Engineer: The target is the UPF0102 protein AWB82_01495 from Caballeronia: MSKTLGDVFETHALAFLQRQRMRLVARNVTCRGGEIDLVMLDEHGALVFVEVRARKSRHYANAAASVDAKKRARLVLAAQSFLATWRGALPACRFDVVAFDAGRIHWLPDAFRADEA

The starting design is a 65-residue minibinder: MIFRKIRELLREIRKYVRKNPILRRVYREFLRAYREFRRRGPSEEDAEELYRNARIFLRDYLRRR

Predicted complex (target, then binder):
Amino acid sequence: MSKTLGDVFETHALAFLQRQRMRLVARNVTCRGGEIDLVMLDEHGALVFVEVRARKSRHYANAAASVDAKKRARLVLAAQSFLATWRGALPACRFDVVAFDAGRIHWLPDAFRADEA
Amino acid sequence: MIFRKIRELLREIRKYVRKNPILRRVYREFLRAYREFRRRGPSEEDAEELYRNARIFLRDYLRRR
């Protein structure tokens, strides 16, 4: 998939999450060995680290099940790096997936835990 | 053919997003991708993916007002 198309999916996912009352904190957060597509705050003050996926596979019940262990580990690394610079009390954190699959958008809150990497 | 479908969708989307800066950003990304694909001639699969994503956007977020 081209970078241009990937940017479309990511910006679309951002708009979707904003309609769910979440606020953008950062996007395309990188560290050595990891990357997060979107960092959001939900309406309860939790930090939400979001992986955006554009999948067509029907082998899984939904695209969220396809985030492999290496990708999860890279997301955890980037989240840890981001939190190291966080000022103030550490908020509750979670990892979400937004997937574009089978002509639909699928939002999977709390799709995996950091200790599953 | 697929580019005409995309162009017609973008025309419709434009009508709904003009006072919402968040939704206008999505529209601008669709438009940018469309222009690049027209210019460079993408794979048929990439053009279909752009079309599907734009249809999701119009159906799920703009017509539900």

Where do they meet?

Analyst: Binder helices 2 and 3 lie against the target's helical face from T4 to R19, and helix 3 also reaches the strands and loops around target K56 and F100 to R104. Every structure and outcome here is computed rather than measured.

Engineer: What do E49->M and I56->Y do in the first round?

Analyst: Together they are predicted to stabilize the complex, and both are carried forward. On helix 3, E49 meets only target K56, whereas methionine also reaches L5, F9, A54 and R55. Tyrosine keeps the isoleucine's contacts with target H12, G103 and R104 and adds I105. Better hydrophobic coverage probably helps, though neither mutation can be credited alone.

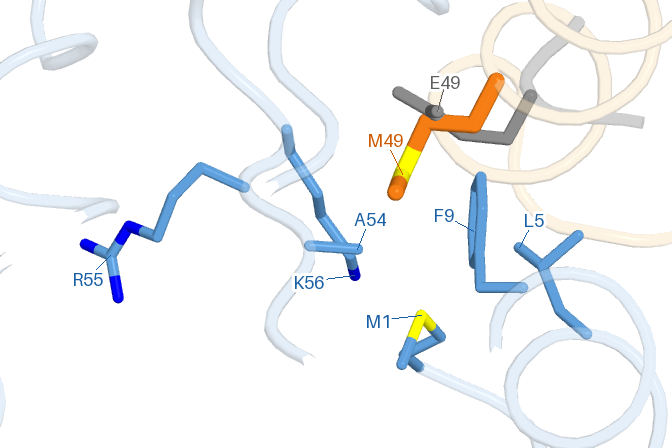
E49->M beside target L5, F9, A54, R55 and K56, with the old side chain gray, the new one orange and target residues blue. These views use one predicted model apiece and draw its polar contacts as dashes; the text goes by what most predictions agree on, which may be fewer bonds.

Engineer: And F37->R with M49->E?

Analyst: That pair is predicted to destabilize the complex sharply relative to the best design so far, leaving no reliable placement. Helix 2's F37 only grazes target S2 and L5, while M49 covers L5 and F9. Charges may suit this greasy patch poorly.

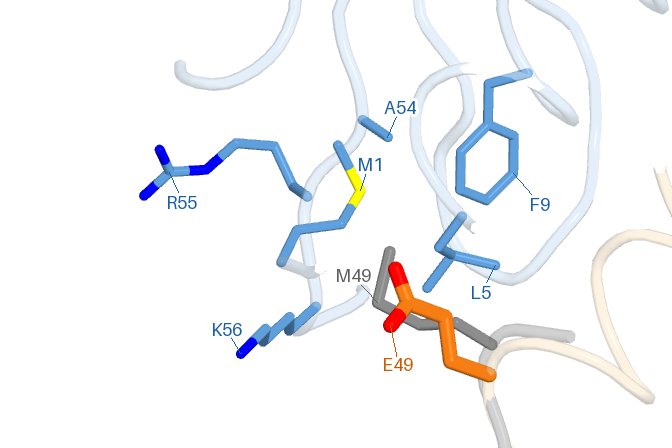
M49->E overlaid on the earlier pose, near target L5, F9 and K56.

Engineer: What about R32->E with D60->R?

Analyst: Strong destabilization is predicted. Binder R32 on helix 2 forms a salt bridge with target D7, and D60 on helix 3 forms one with target R104. The variant's position is uncertain, but each reversal would put like charges together.

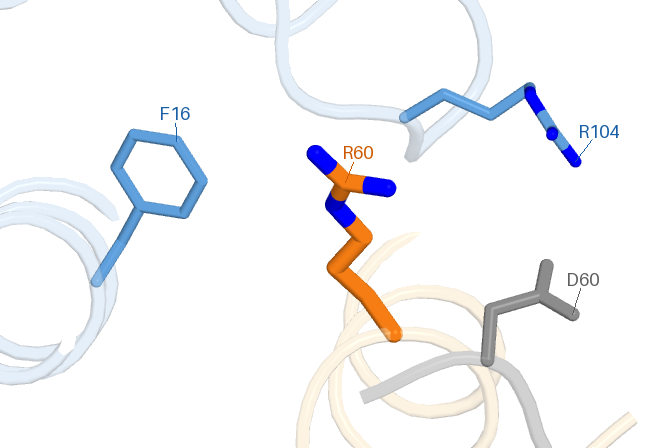
D60->R overlaid on the earlier pose, near target F16 and R104.

Engineer: How do E29->M and E36->D fare?

Analyst: They are predicted to destabilize the complex greatly. On helix 2, E29 rests on target V8 and T11, close to the like charge of D7, and E36 hydrogen-bonds to target T4. Methionine might fit badly, or the shorter aspartate might miss T4, but there is no dependable new structure to tell.

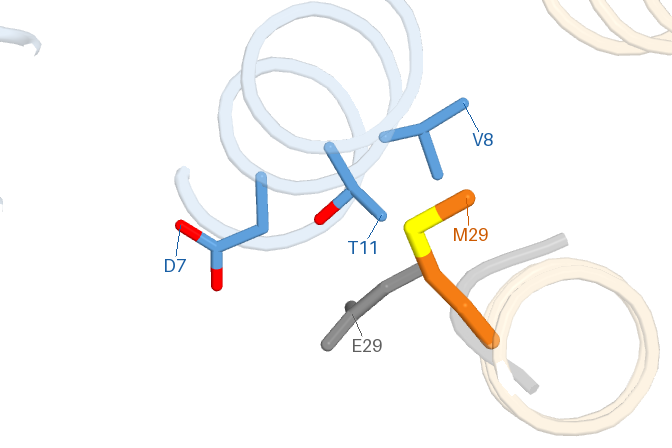
E29->M beside target D7, V8 and T11.

Engineer: What does D46->E do alone?

Analyst: Predicted stability is about the same, so D46 stays. This helix 3 residue keeps touching target L5 and trades a salt bridge with K56 for a hydrogen bond to S2, plausibly an even exchange.

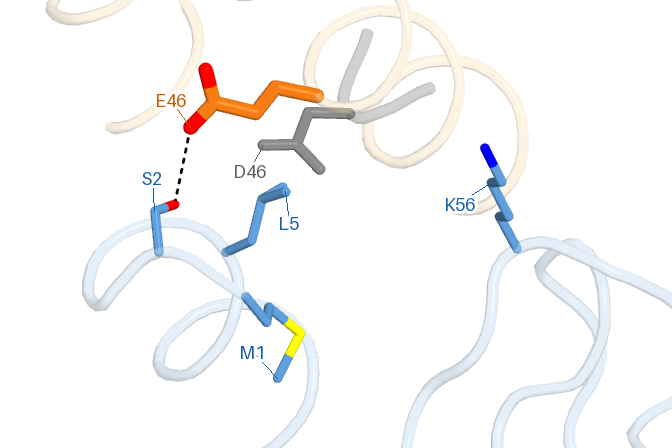
D46->E beside target S2, L5 and K56.

Engineer: And Y56->F?

Analyst: Removing the hydroxyl is predicted to destabilize the complex severely. The ring still lies on target G103, R104 and I105 but leaves H12. Binder N53 and Y61 lose hydrogen bonds to the target backbone at G103 and F16, and binder R52 leaves target A102. The hydroxyl may help seat helix 3, though these losses need not be the cause.

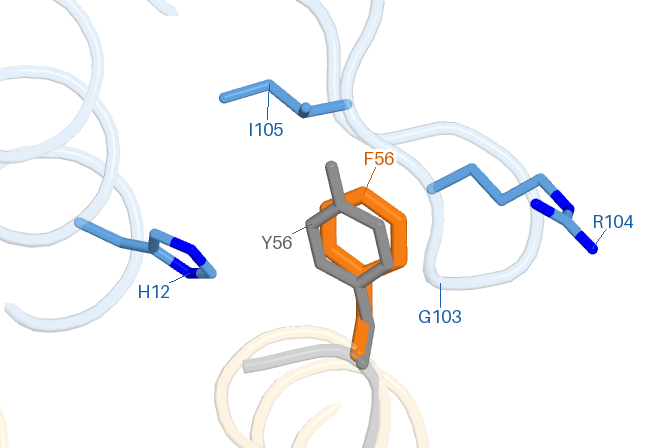
Y56->F beside target H12, G103, R104 and I105.

Engineer: What happens with R52->D?

Analyst: It leaves predicted stability essentially unchanged, and R52 is retained. Either side chain touches target A102 from helix 3, so charge seems unimportant here. The variant also loses the same backbone hydrogen bonds and Y56's contact with target H12, so those losses alone do not explain the previous round.

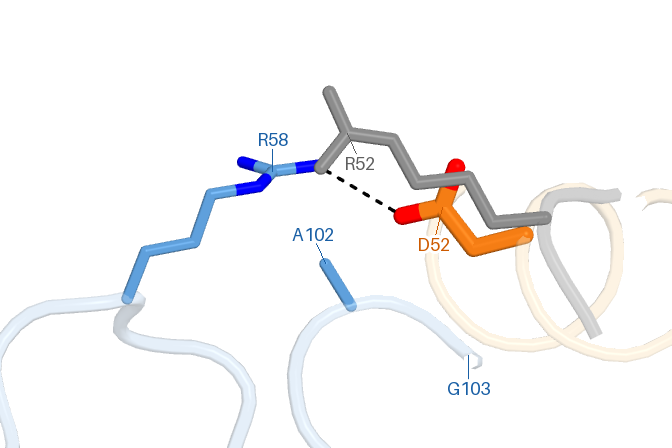
R52->D beside target R58, A102 and G103.

Engineer: How about V26->S?

Analyst: The complex is predicted to be much less stable. Valine on helix 2 sits against target T11 and H12, while serine only brushes T11 and A15. Binder N53 gains packing against target H12, but I22, E29 and M49 lose target Q18, V8 and A54, respectively. A small polar group probably cannot replace valine's nonpolar bulk between the helices.

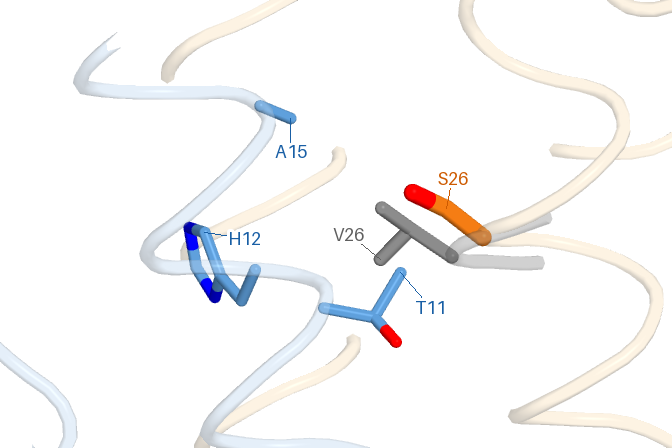
V26->S beside target T11, H12 and A15.

Engineer: And E45->D?

Analyst: It is predicted neither to stabilize nor to destabilize the complex appreciably, so E45 remains. This helix 3 position keeps its contact with target K56 and gains a salt bridge to it. Such pairs often add little when water competes for the charges, which may apply here.

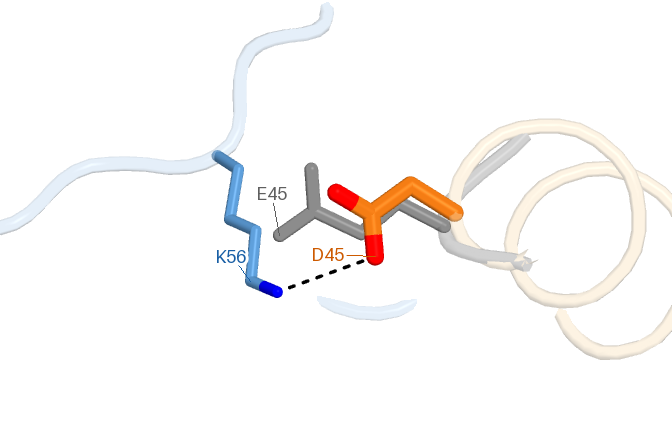
E45->D beside target K56.

Engineer: What comes of E36->T with D46->M?

Analyst: This round is predicted to destabilize the complex. Threonine loses the hydrogen bond to target T4 and scarcely reaches it. Methionine lies against target S2 and L5 but gives up the K56 salt bridge, which binder E45 takes over. The lost polar contacts may be responsible, with neither mutation isolated.

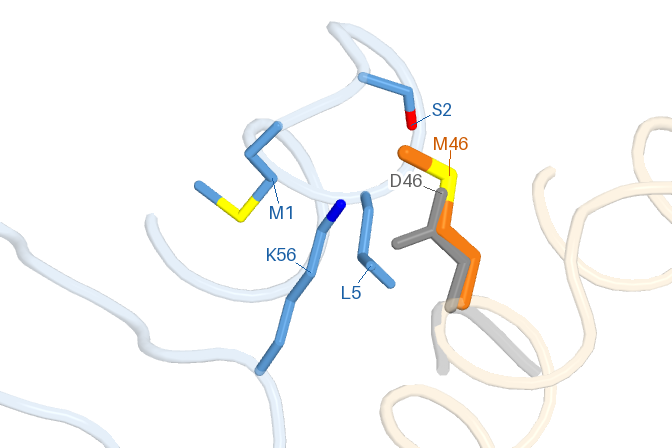
D46->M beside target S2, L5 and K56.

Engineer: What about E29->A?

Analyst: Alanine is predicted to stabilize the complex and joins the best design so far. It keeps the contacts with target V8 and T11 while removing a negative charge near D7. Binder A33 now meets target T4, and binder R25 eases off T11. Relief of repulsion is a likely reason. Methionine also removes that charge, but its greater size or the accompanying E36->D could mask the benefit.

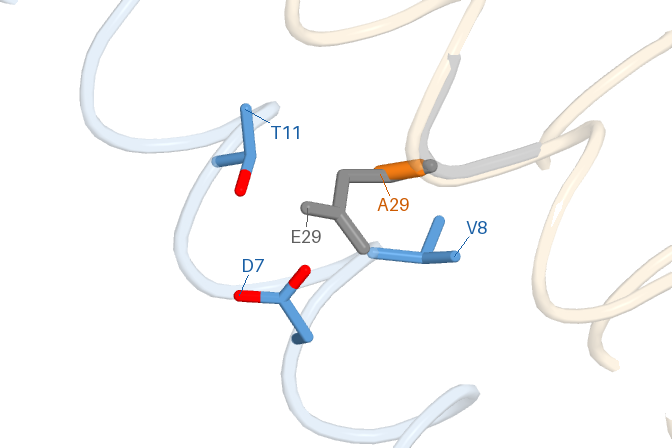
E29->A beside target D7, V8 and T11.

Engineer: And R25->G with N53->S?

Analyst: Predicted stability hardly moves, and neither is kept. On helix 2, arginine and glycine alike only skim target T11. On helix 3, serine keeps target F9 but loses asparagine's contact with F100 and its hydrogen bonds to H12 and the G103 backbone. The contacts do not explain why this costs so little.

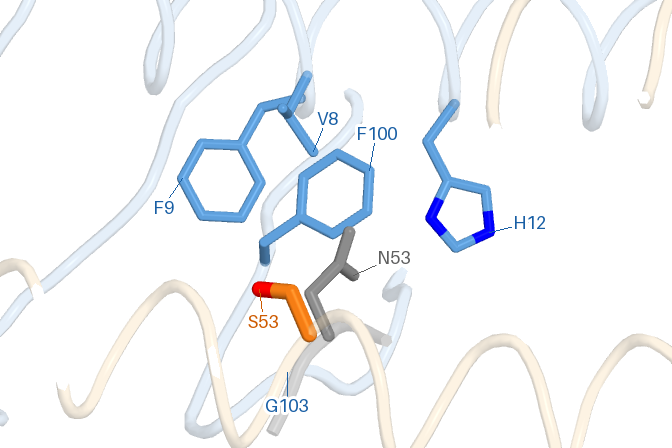
N53->S beside target F9, H12, F100 and G103.

Engineer: How do V26->Y and A33->R turn out?

Analyst: They are predicted to destabilize the complex heavily, and the binder finds no convincing position. V26 fits against target T11 and H12, and A33 against T4. Both are compact residues on helix 2's contact face, so either larger replacement could push the helices apart.

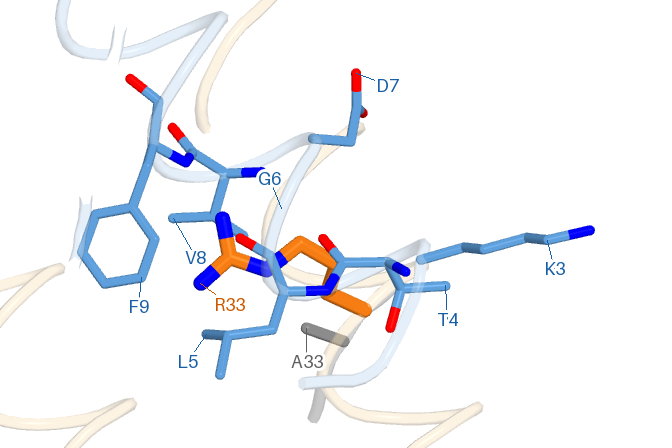
A33->R overlaid on the earlier pose, near target T4, L5, D7 and V8.

Engineer: What about E45->N with N53->R?

Analyst: A large loss of stability is predicted, with the new contacts unresolved. Asparagine cannot keep E45's salt bridge to target K56, and arginine may be too long for N53's place among target F9, H12, F100 and G103. Crowding would fit the tolerance of serine there, but either mutation could contribute.

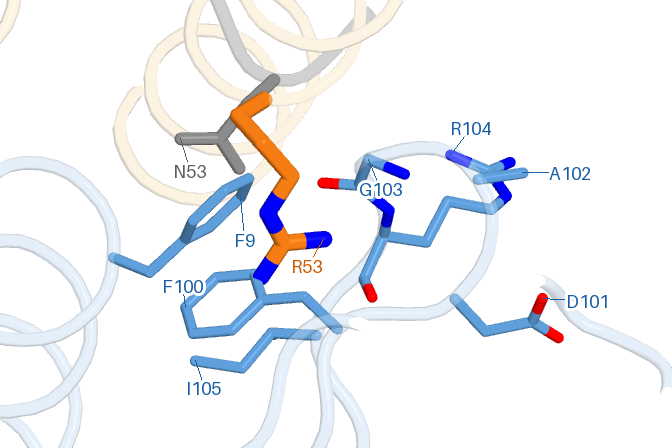
N53->R overlaid on the earlier pose, near target F9, F100 and G103.

Engineer: And F30->L with D46->Q?

Analyst: These are predicted to destabilize the complex greatly. Beforehand, helix 2's F30 rests on target V8, while D46 touches L5 and hydrogen-bonds to the S2 backbone. Losing the ring or the short acid could loosen this region, but the variant cannot be placed well enough to say which.

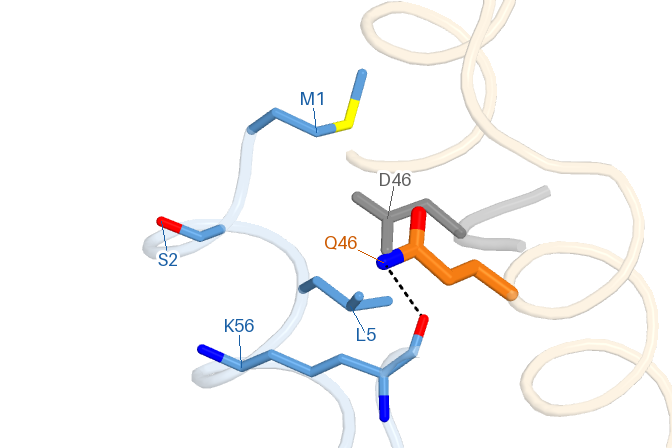
D46->Q beside target S2, L5 and K56.

Engineer: What does Y61->E do?

Analyst: It is predicted to stabilize the complex and is adopted. Tyrosine on helix 3 lies against target F16 and R19, with hydrogen bonds involving the backbone at A15, F16 and R19. Glutamate replaces these with a salt bridge to R19. Binder R64 also comes against R19 despite their like charges, which the new acid may help offset.

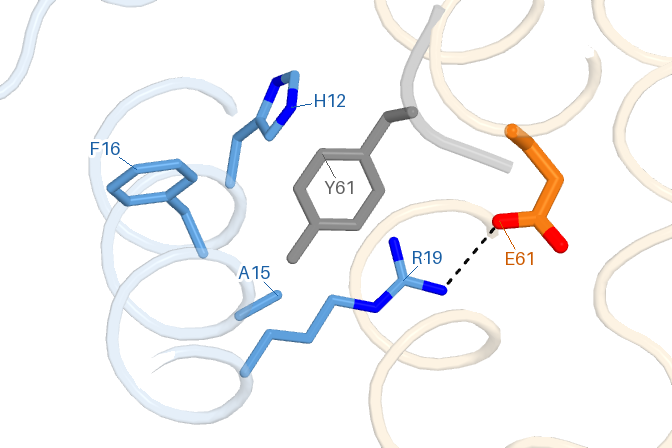
Y61->E beside target A15, F16 and R19.

Engineer: Which design is best overall?

Analyst: The one carrying E29->A, E49->M, I56->Y and Y61->E. Its interface is modelled with confidence, and its complex is predicted to be far more stable than the starting one. Its sequence is: MIFRKIRELLREIRKYVRKNPILRRVYRAFLRAYREFRRRGPSEEDAEMLYRNARYFLRDELRRR

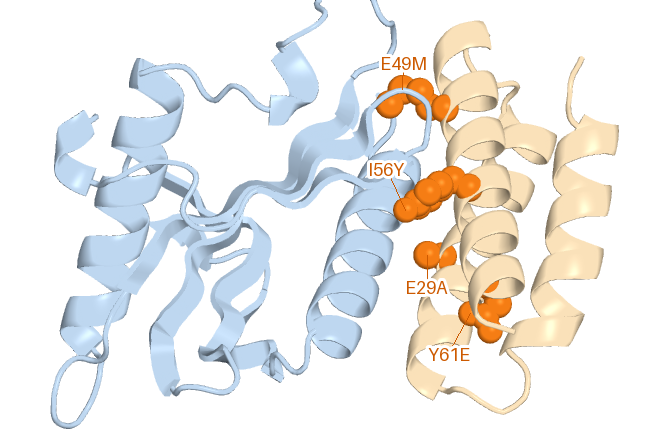
The final complex, with the target pale blue, the binder pale orange and side chains that differ from the start as orange spheres.

Engineer: What does this target want from a binder?

Analyst: The predictions favor compact nonpolar residues at binder positions 26 and 29, against target V8, T11 and H12. On helix 3 they favor tyrosine over phenylalanine at 56 and, on evidence from paired mutations, methionine at 49 over target L5 and F9.

Around that core they favor complementary charge, most clearly glutamate at 61 facing target R19. Paired mutations also suggest keeping binder R32 opposite target D7, D60 opposite R104, E36 and a small residue at 33 beside T4, and F30 on V8. Binder positions 45 and 46 accept either acid, 52 accepts a charge reversal, and 53 appears to tolerate serine.

They argue against an acid beside target D7, serine at binder 26 and, less certainly, bulky residues at 26, 33 or 53.